Biochemist: The target is a DUF4333 domain-containing protein from Nocardiaceae.

Target sequence: MRARPVTPSTALTGGIAEIACENAIEDQLKAPSTADFPDTNSKRISGGAFDVRGIVDSENAFGGTVRNYFGCTVAPAGYDKHRVTVNELTNN

Starting nanobody: EVQLQASGGGLVQAGGSLRLSCAASRSIPDIRRSGWYRQAPGKQRELVASINSGGILYYPDSVKGRFAISRDNAENTVYLQMNSLKPEDTAVYYCNTFTKDKYDFWGQGTQVTVSS

Structural biologist: Every structure and every effect on binding here is computed rather than measured.

Biochemist: The first round changes binder Phe98 to Leu, numbering sequentially along each chain. This CDR3 ring rests on the target's helical Asn23 and Ala24. Is the prediction a gain, a loss or no change?

Structural biologist: A large loss, with no reliable bound structure. Leucine is hydrophobic too, so the ring's flat shape probably matters.

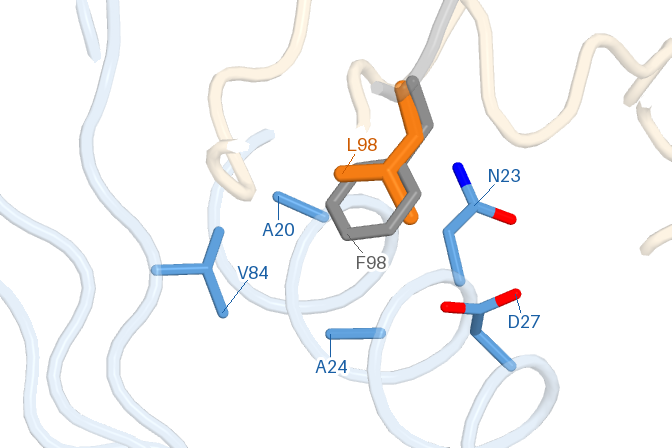
Phe98 to Leu, with the old side chain gray, the new one orange and target residues, including Asn23, Ala24 and Asp27, blue. These views use one predicted model apiece and draw its polar contacts as dashes; the text goes by what most predictions agree on, which may be fewer bonds.

Biochemist: In CDR3, Tyr103 lies against target Ala77, Lys81 and Arg83. Is Tyr103 to Asp predicted to bind better, worse or the same as the reference, our best design so far?

Structural biologist: Far worse, and the binder cannot be placed with confidence. A short carboxylate presumably cannot cover these strand residues as a ring does, despite the positive charges nearby.

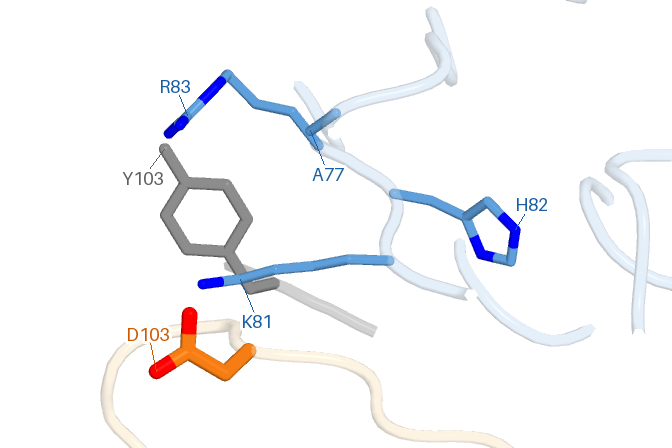
Tyr103 to Asp beside target Ala77, Lys81 and Arg83.

Biochemist: Briefly, how does Phe98 to Pro, at the contact with target Asn23 and Ala24, change predicted binding?

Structural biologist: It erodes it severely, leaving the pose uncertain. Proline removes both the ring and a backbone NH, and may distort CDR3.

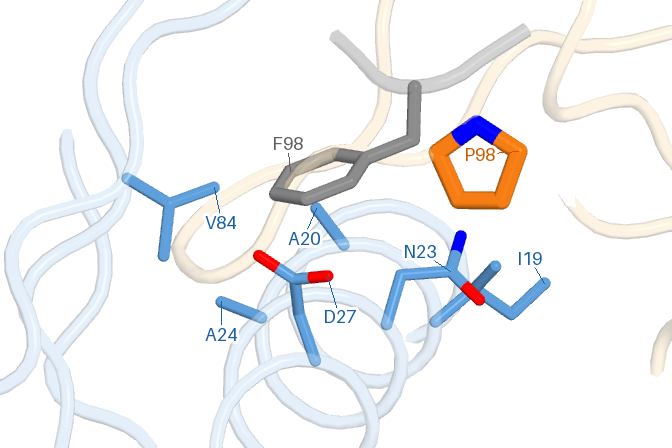
Phe98 to Pro, overlaid on the reference pose, near target Asn23 and Ala24.

Biochemist: Gly54 to Asp, at a CDR2 position without lasting target contact, comes with Phe98 to Leu, facing target Asn23 and Ala24. Gain, loss or no change?

Structural biologist: A large predicted loss, with no dependable pose. Leu98 did that alone, so this says little about Asp54.

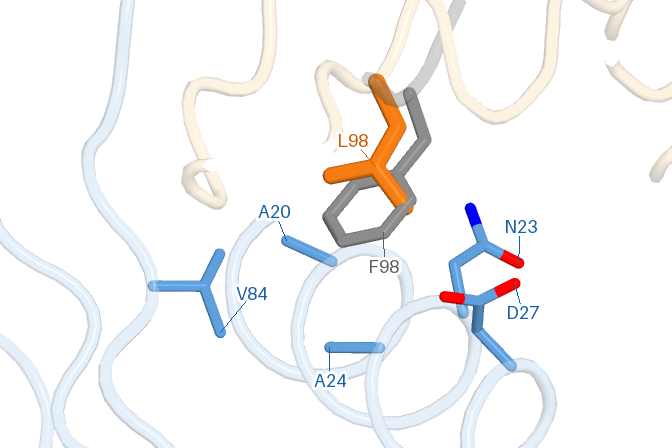
Phe98 to Leu beside target Asn23, Ala24 and Asp27.

Biochemist: Lys100 in CDR3 makes no consistent contact with the target. Is Lys100 to Ala better, worse or the same?

Structural biologist: Better in the prediction, so Ala100 enters the reference. Alanine makes no consistent contact either, so the contacts don't explain the gain.

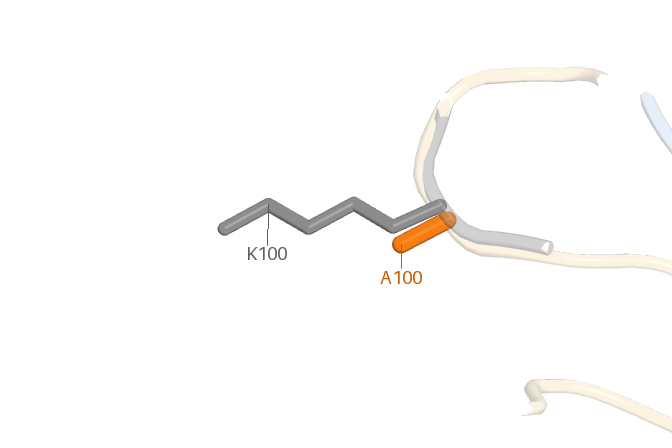
Lys100 to Ala, with no target residue near enough to draw.

Biochemist: Arg33 in CDR1 forms a salt bridge with target Glu26, and Asp101 in CDR3 has a backbone hydrogen bond to target Arg83. What do Arg33 to Tyr and Asp101 to Trp do together?

Structural biologist: They sharply erode predicted binding, and no trustworthy complex emerges. The missing charge pair or the added bulk could be responsible.

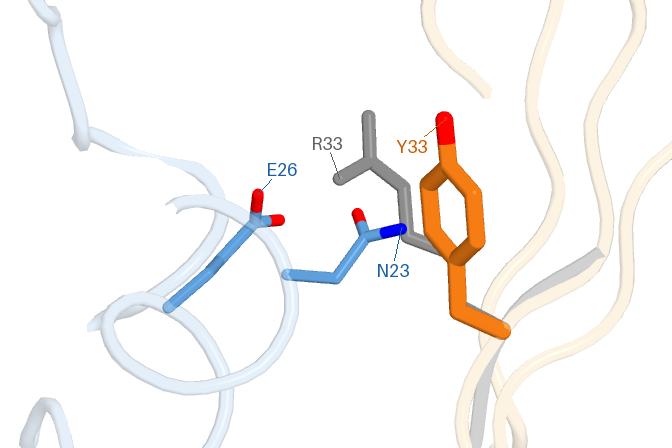
Arg33 to Tyr, overlaid on the reference pose, near target Asn23 and Glu26.

Biochemist: Phe98 now touches target Asn23, Ala24 and Asp27, while Lys102 in CDR3 leans on target Val84 and pairs with its backbone. Gain, loss or no change from Phe98 to Ser with Lys102 to Arg?

Structural biologist: A large computed loss, with the binding geometry unresolved. Losing the ring is a likely cause, but arginine's effect cannot be separated out.

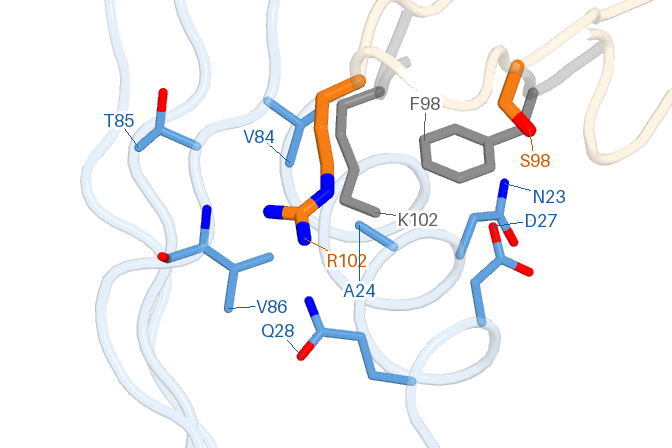
Phe98 to Ser and Lys102 to Arg near target Asn23, Asp27 and Val84.

Biochemist: Asp104 in CDR3 touches target Ala20 and His82, bonding to the histidine both backbone to backbone and through a further hydrogen bond. Asp101 has its backbone bond to target Arg83. Is Asp101 to Glu with Asp104 to Ser better, worse or the same?

Structural biologist: Far better by prediction, and both substitutions join Ala100 in the reference. Glu101 keeps the Arg83 bond, and Ser104 keeps only the backbone pairing with His82. Framework Arg45 now touches and hydrogen-bonds to target Thr10. A small, neutral residue at 104 may let the binder settle more comfortably, though neither substitution is tested alone.

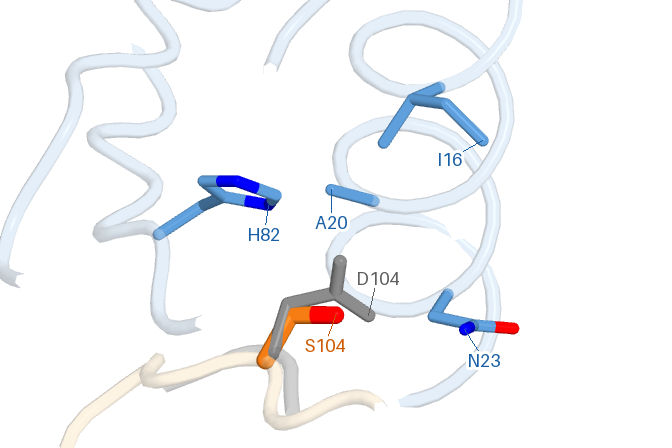
Asp104 to Ser beside target Ala20, Asn23 and His82.

Biochemist: Phe105 in CDR3 rests on target Lys81, and Phe98 on target Asn23, Ala24 and Asp27. How does changing both to Trp affect binding?

Structural biologist: It greatly weakens modelled binding. Both keep their partners, and Trp98 also reaches target Val84 and hydrogen-bonds to Asp27. Binder Tyr103 gains a hydrogen bond to target Arg83, but binder Lys102 loses its packing against Val84. The larger rings may crowd their neighbours.

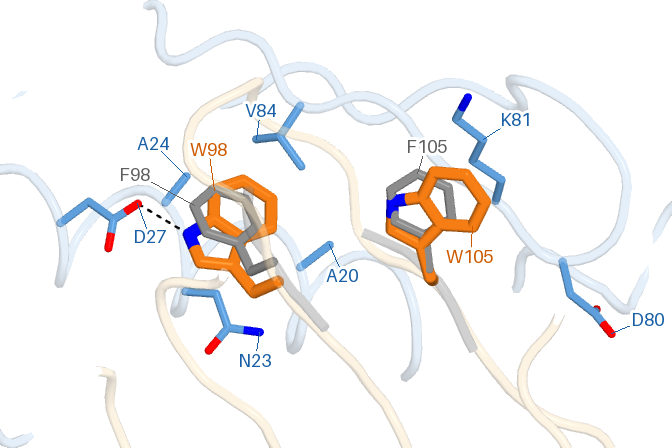
Phe98 to Trp and Phe105 to Trp near target Asp27, Lys81 and Val84.

Biochemist: Ile56 in CDR2 grazes target Ser33. Gain, loss or no change from Ile56 to Lys plus Phe98 to Tyr, at the ring against target Asn23, Ala24 and Asp27?

Structural biologist: A large predicted loss, without a credible pose. The added hydroxyl may fit poorly against the helix, though Lys56 could contribute.

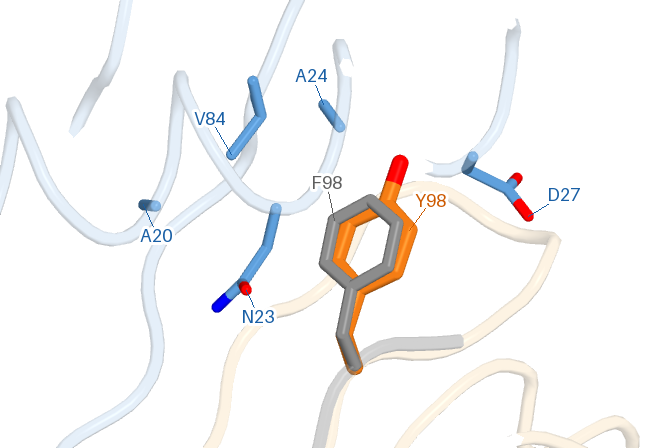
Phe98 to Tyr beside target Asn23, Ala24 and Asp27.

Biochemist: Ser104 only pairs with the backbone of target His82. Is Ser104 to Glu better, worse or the same as the reference?

Structural biologist: Predicted binding is far worse. Glu104 keeps that pairing, touches target Ala20, and hydrogen-bonds to its backbone and to target Asn23. Binder Lys102 gains a salt bridge with target Asp27, but binder Arg45 leaves target Thr10. Accommodating a long, charged side chain here probably costs more than the new bonds repay.

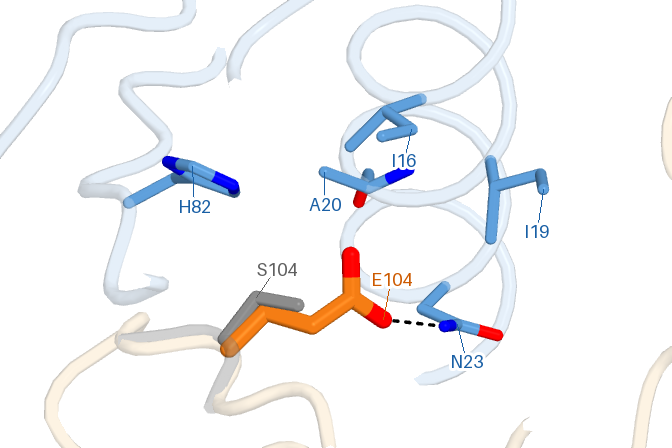
Ser104 to Glu beside target Ala20, Asn23 and His82.

Biochemist: Tyr103 covers target Ala77, Lys81 and Arg83, next to Ser104's backbone bond with target His82. What do Tyr103 to Lys and Ser104 to Thr do?

Structural biologist: They erode computed binding badly, and the placement becomes unreliable. Lysine removes the ring and brings positive charge to a basic patch, which may explain it. Threonine's share is unknown.

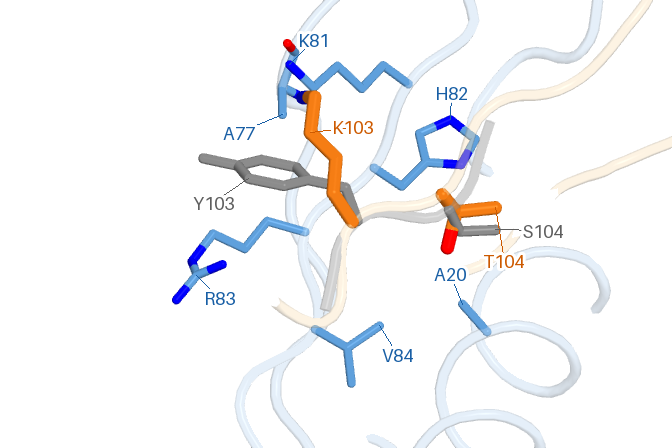
Tyr103 to Lys and Ser104 to Thr, overlaid on the reference pose, near target Lys81, His82 and Arg83.

Biochemist: Arg33 pairs with target Glu26, and Ser104 with the backbone of target His82. Gain, loss or no change from Arg33 to Tyr with Ser104 to Asn?

Structural biologist: A large predicted loss. Tyr33 only brushes target Asn23. Asn104 keeps the backbone bond, touches target Ala20 and hydrogen-bonds to Asn23. Binder Asn96 and Tyr103 gain hydrogen bonds to target Asn23 and Arg83, respectively. These apparently cannot offset losing the salt bridge and binder Arg45's hold on target Thr10.

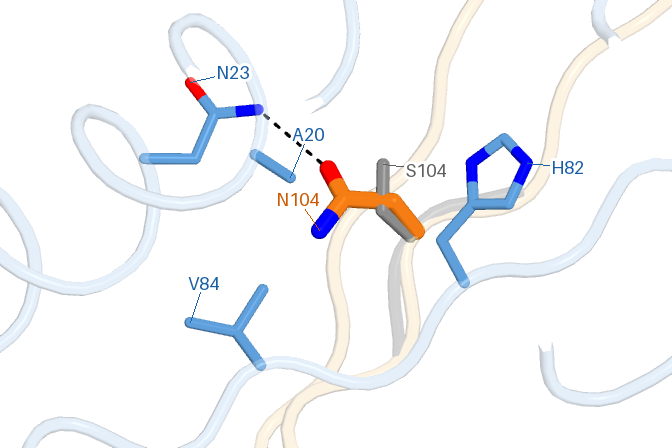
Ser104 to Asn beside target Ala20, Asn23 and His82.

Biochemist: Phe105 lies against target Lys81. Is Phe105 to Gln better, worse or the same?

Structural biologist: Worse, as modelled. Glutamine still touches Lys81, binder Tyr37 gains a hydrogen bond to target Asn23, and binder Lys102 a salt bridge to target Asp27. However, binder Arg45 loses target Thr10. Phenylalanine probably suits the lysine's hydrocarbon stem better than a polar amide does.

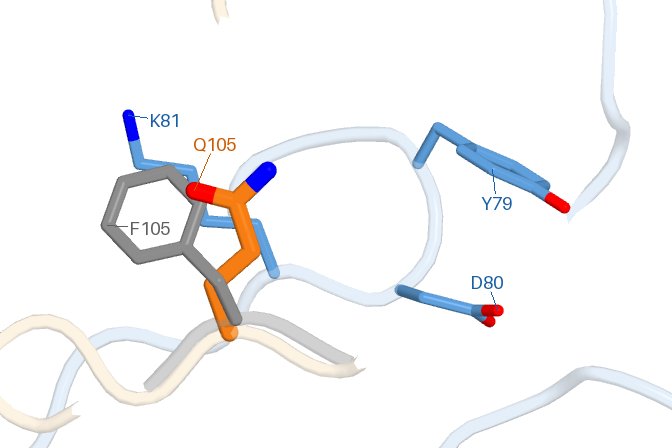
Phe105 to Gln beside target Tyr79, Asp80 and Lys81.

Biochemist: Asn96, at the base of CDR3, just skims target Asn23. How does Asn96 to Met change binding?

Structural biologist: It erodes predicted binding. Methionine makes equally faint contact. Binder Tyr103 gains a hydrogen bond to target Arg83 while binder Arg45 parts from target Thr10, suggesting a shift in seating that the local contact doesn't explain.

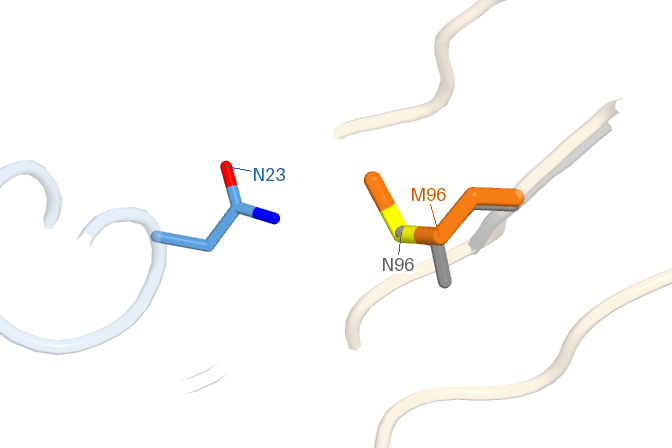
Asn96 to Met beside target Asn23.

Biochemist: Arg32 in CDR1 rests on target Asp27 in a salt bridge, and Tyr103 covers target Ala77, Lys81 and Arg83. Gain, loss or no change from Arg32 to Asp with Tyr103 to Lys?

Structural biologist: A large computed loss, with no convincing bound arrangement. Each substitution would bring like charges together, so either could be responsible.

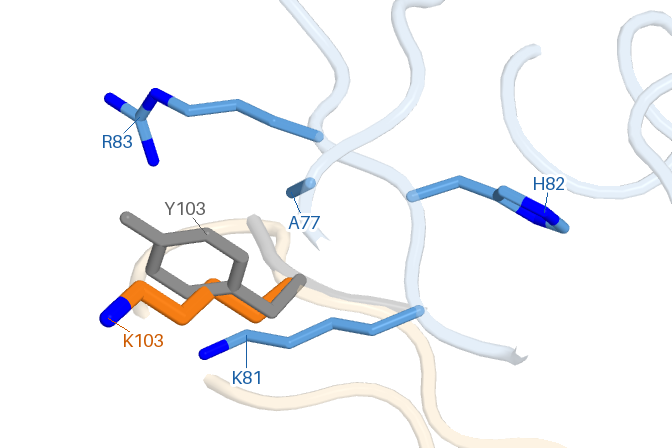
Tyr103 to Lys, overlaid on the reference pose, near target Ala77, Lys81 and Arg83.

Biochemist: Arg33 to Met changes target Glu26's salt-bridge partner, and Tyr103 to Val changes the ring over target Ala77, Lys81 and Arg83. Together, are they better, worse or the same?

Structural biologist: Far worse in the prediction. Met33 scarcely reaches target Asn23 and Glu26, and Val103 retains only Lys81. Binder Tyr94 meets target Pro8 and binder Asn96 hydrogen-bonds to Asn23, while binder Arg45 loses target Thr10. Lost charge pairing and reduced coverage may both matter.

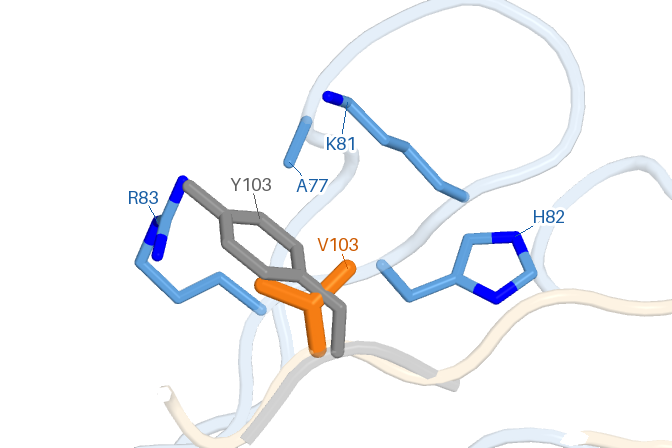
Tyr103 to Val beside target Ala77, Lys81 and Arg83.

Biochemist: With Ile56 grazing target Ser33 and Tyr103 on that same strand patch, what do Ile56 to Pro and Tyr103 to Ser do?

Structural biologist: They strongly erode expected binding. Pro56 has no lasting contact. Ser103 touches target Lys81 and hydrogen-bonds to Arg83, but misses Ala77. Binder Arg33 gains packing against target Glu26 and binder Asn96 bonds to target Asn23, while binder Arg45 loses target Thr10. The missing ring is the likelier cause, though proline may contribute.

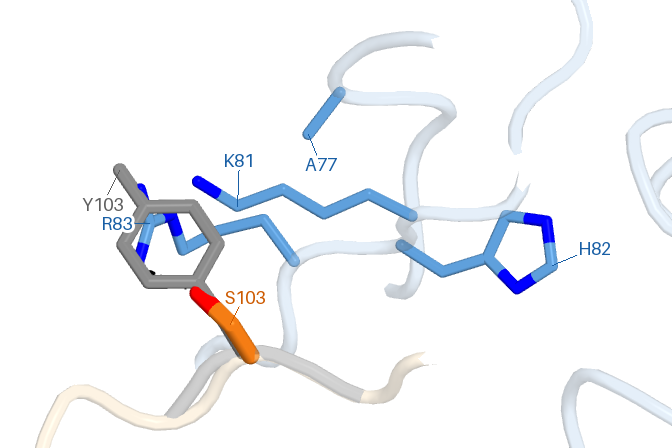
Tyr103 to Ser beside target Ala77, Lys81 and Arg83.

Biochemist: Which design comes out best overall?

Structural biologist: The one carrying Lys100 to Ala, Asp101 to Glu and Asp104 to Ser. It is predicted to bind far better than the start, with a confidently modelled interface.

Final nanobody: EVQLQASGGGLVQAGGSLRLSCAASRSIPDIRRSGWYRQAPGKQRELVASINSGGILYYPDSVKGRFAISRDNAENTVYLQMNSLKPEDTAVYYCNTFTAEKYSFWGQGTQVTVSS

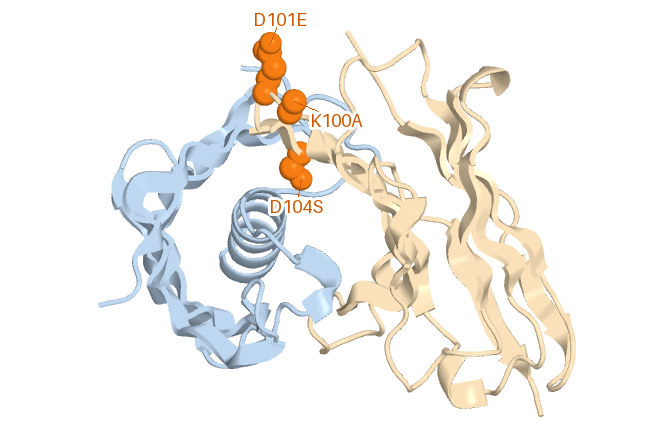
The final complex, with the target pale blue, the binder pale orange and side chains that differ from the start as orange spheres.

Biochemist: What does this target want from a binder?

Structural biologist: The predictions favor a binder that pairs with the target's backbone: binder Lys102, Ser104 and Trp106 bond to target Val84, His82 and Asp80, respectively. Around that pairing they favor aromatic rings, with Phe98 on the target helix, Tyr103 across target Ala77, Lys81 and Arg83, and Phe105 on Lys81. They also favor small, neutral Ser104 together with Glu101, and alanine over lysine at 100.

In CDR1, Arg32 and Arg33 complement target Asp27 and Glu26, although neither is changed alone. In the framework, Tyr37 and Trp106 cover target Ile19, and Arg45 reaches target Ile16 and Thr10. The Thr10 contact disappears in many poorer variants, but keeping it does not rescue the double tryptophan design.

The predictions argue against replacing Phe98, giving up the rings at 103 or 105, putting a long acidic side chain at 104, or using methionine at 96. Extra hydrogen bonds alone are a poor guide, since several variants gain them and are still predicted to bind less well.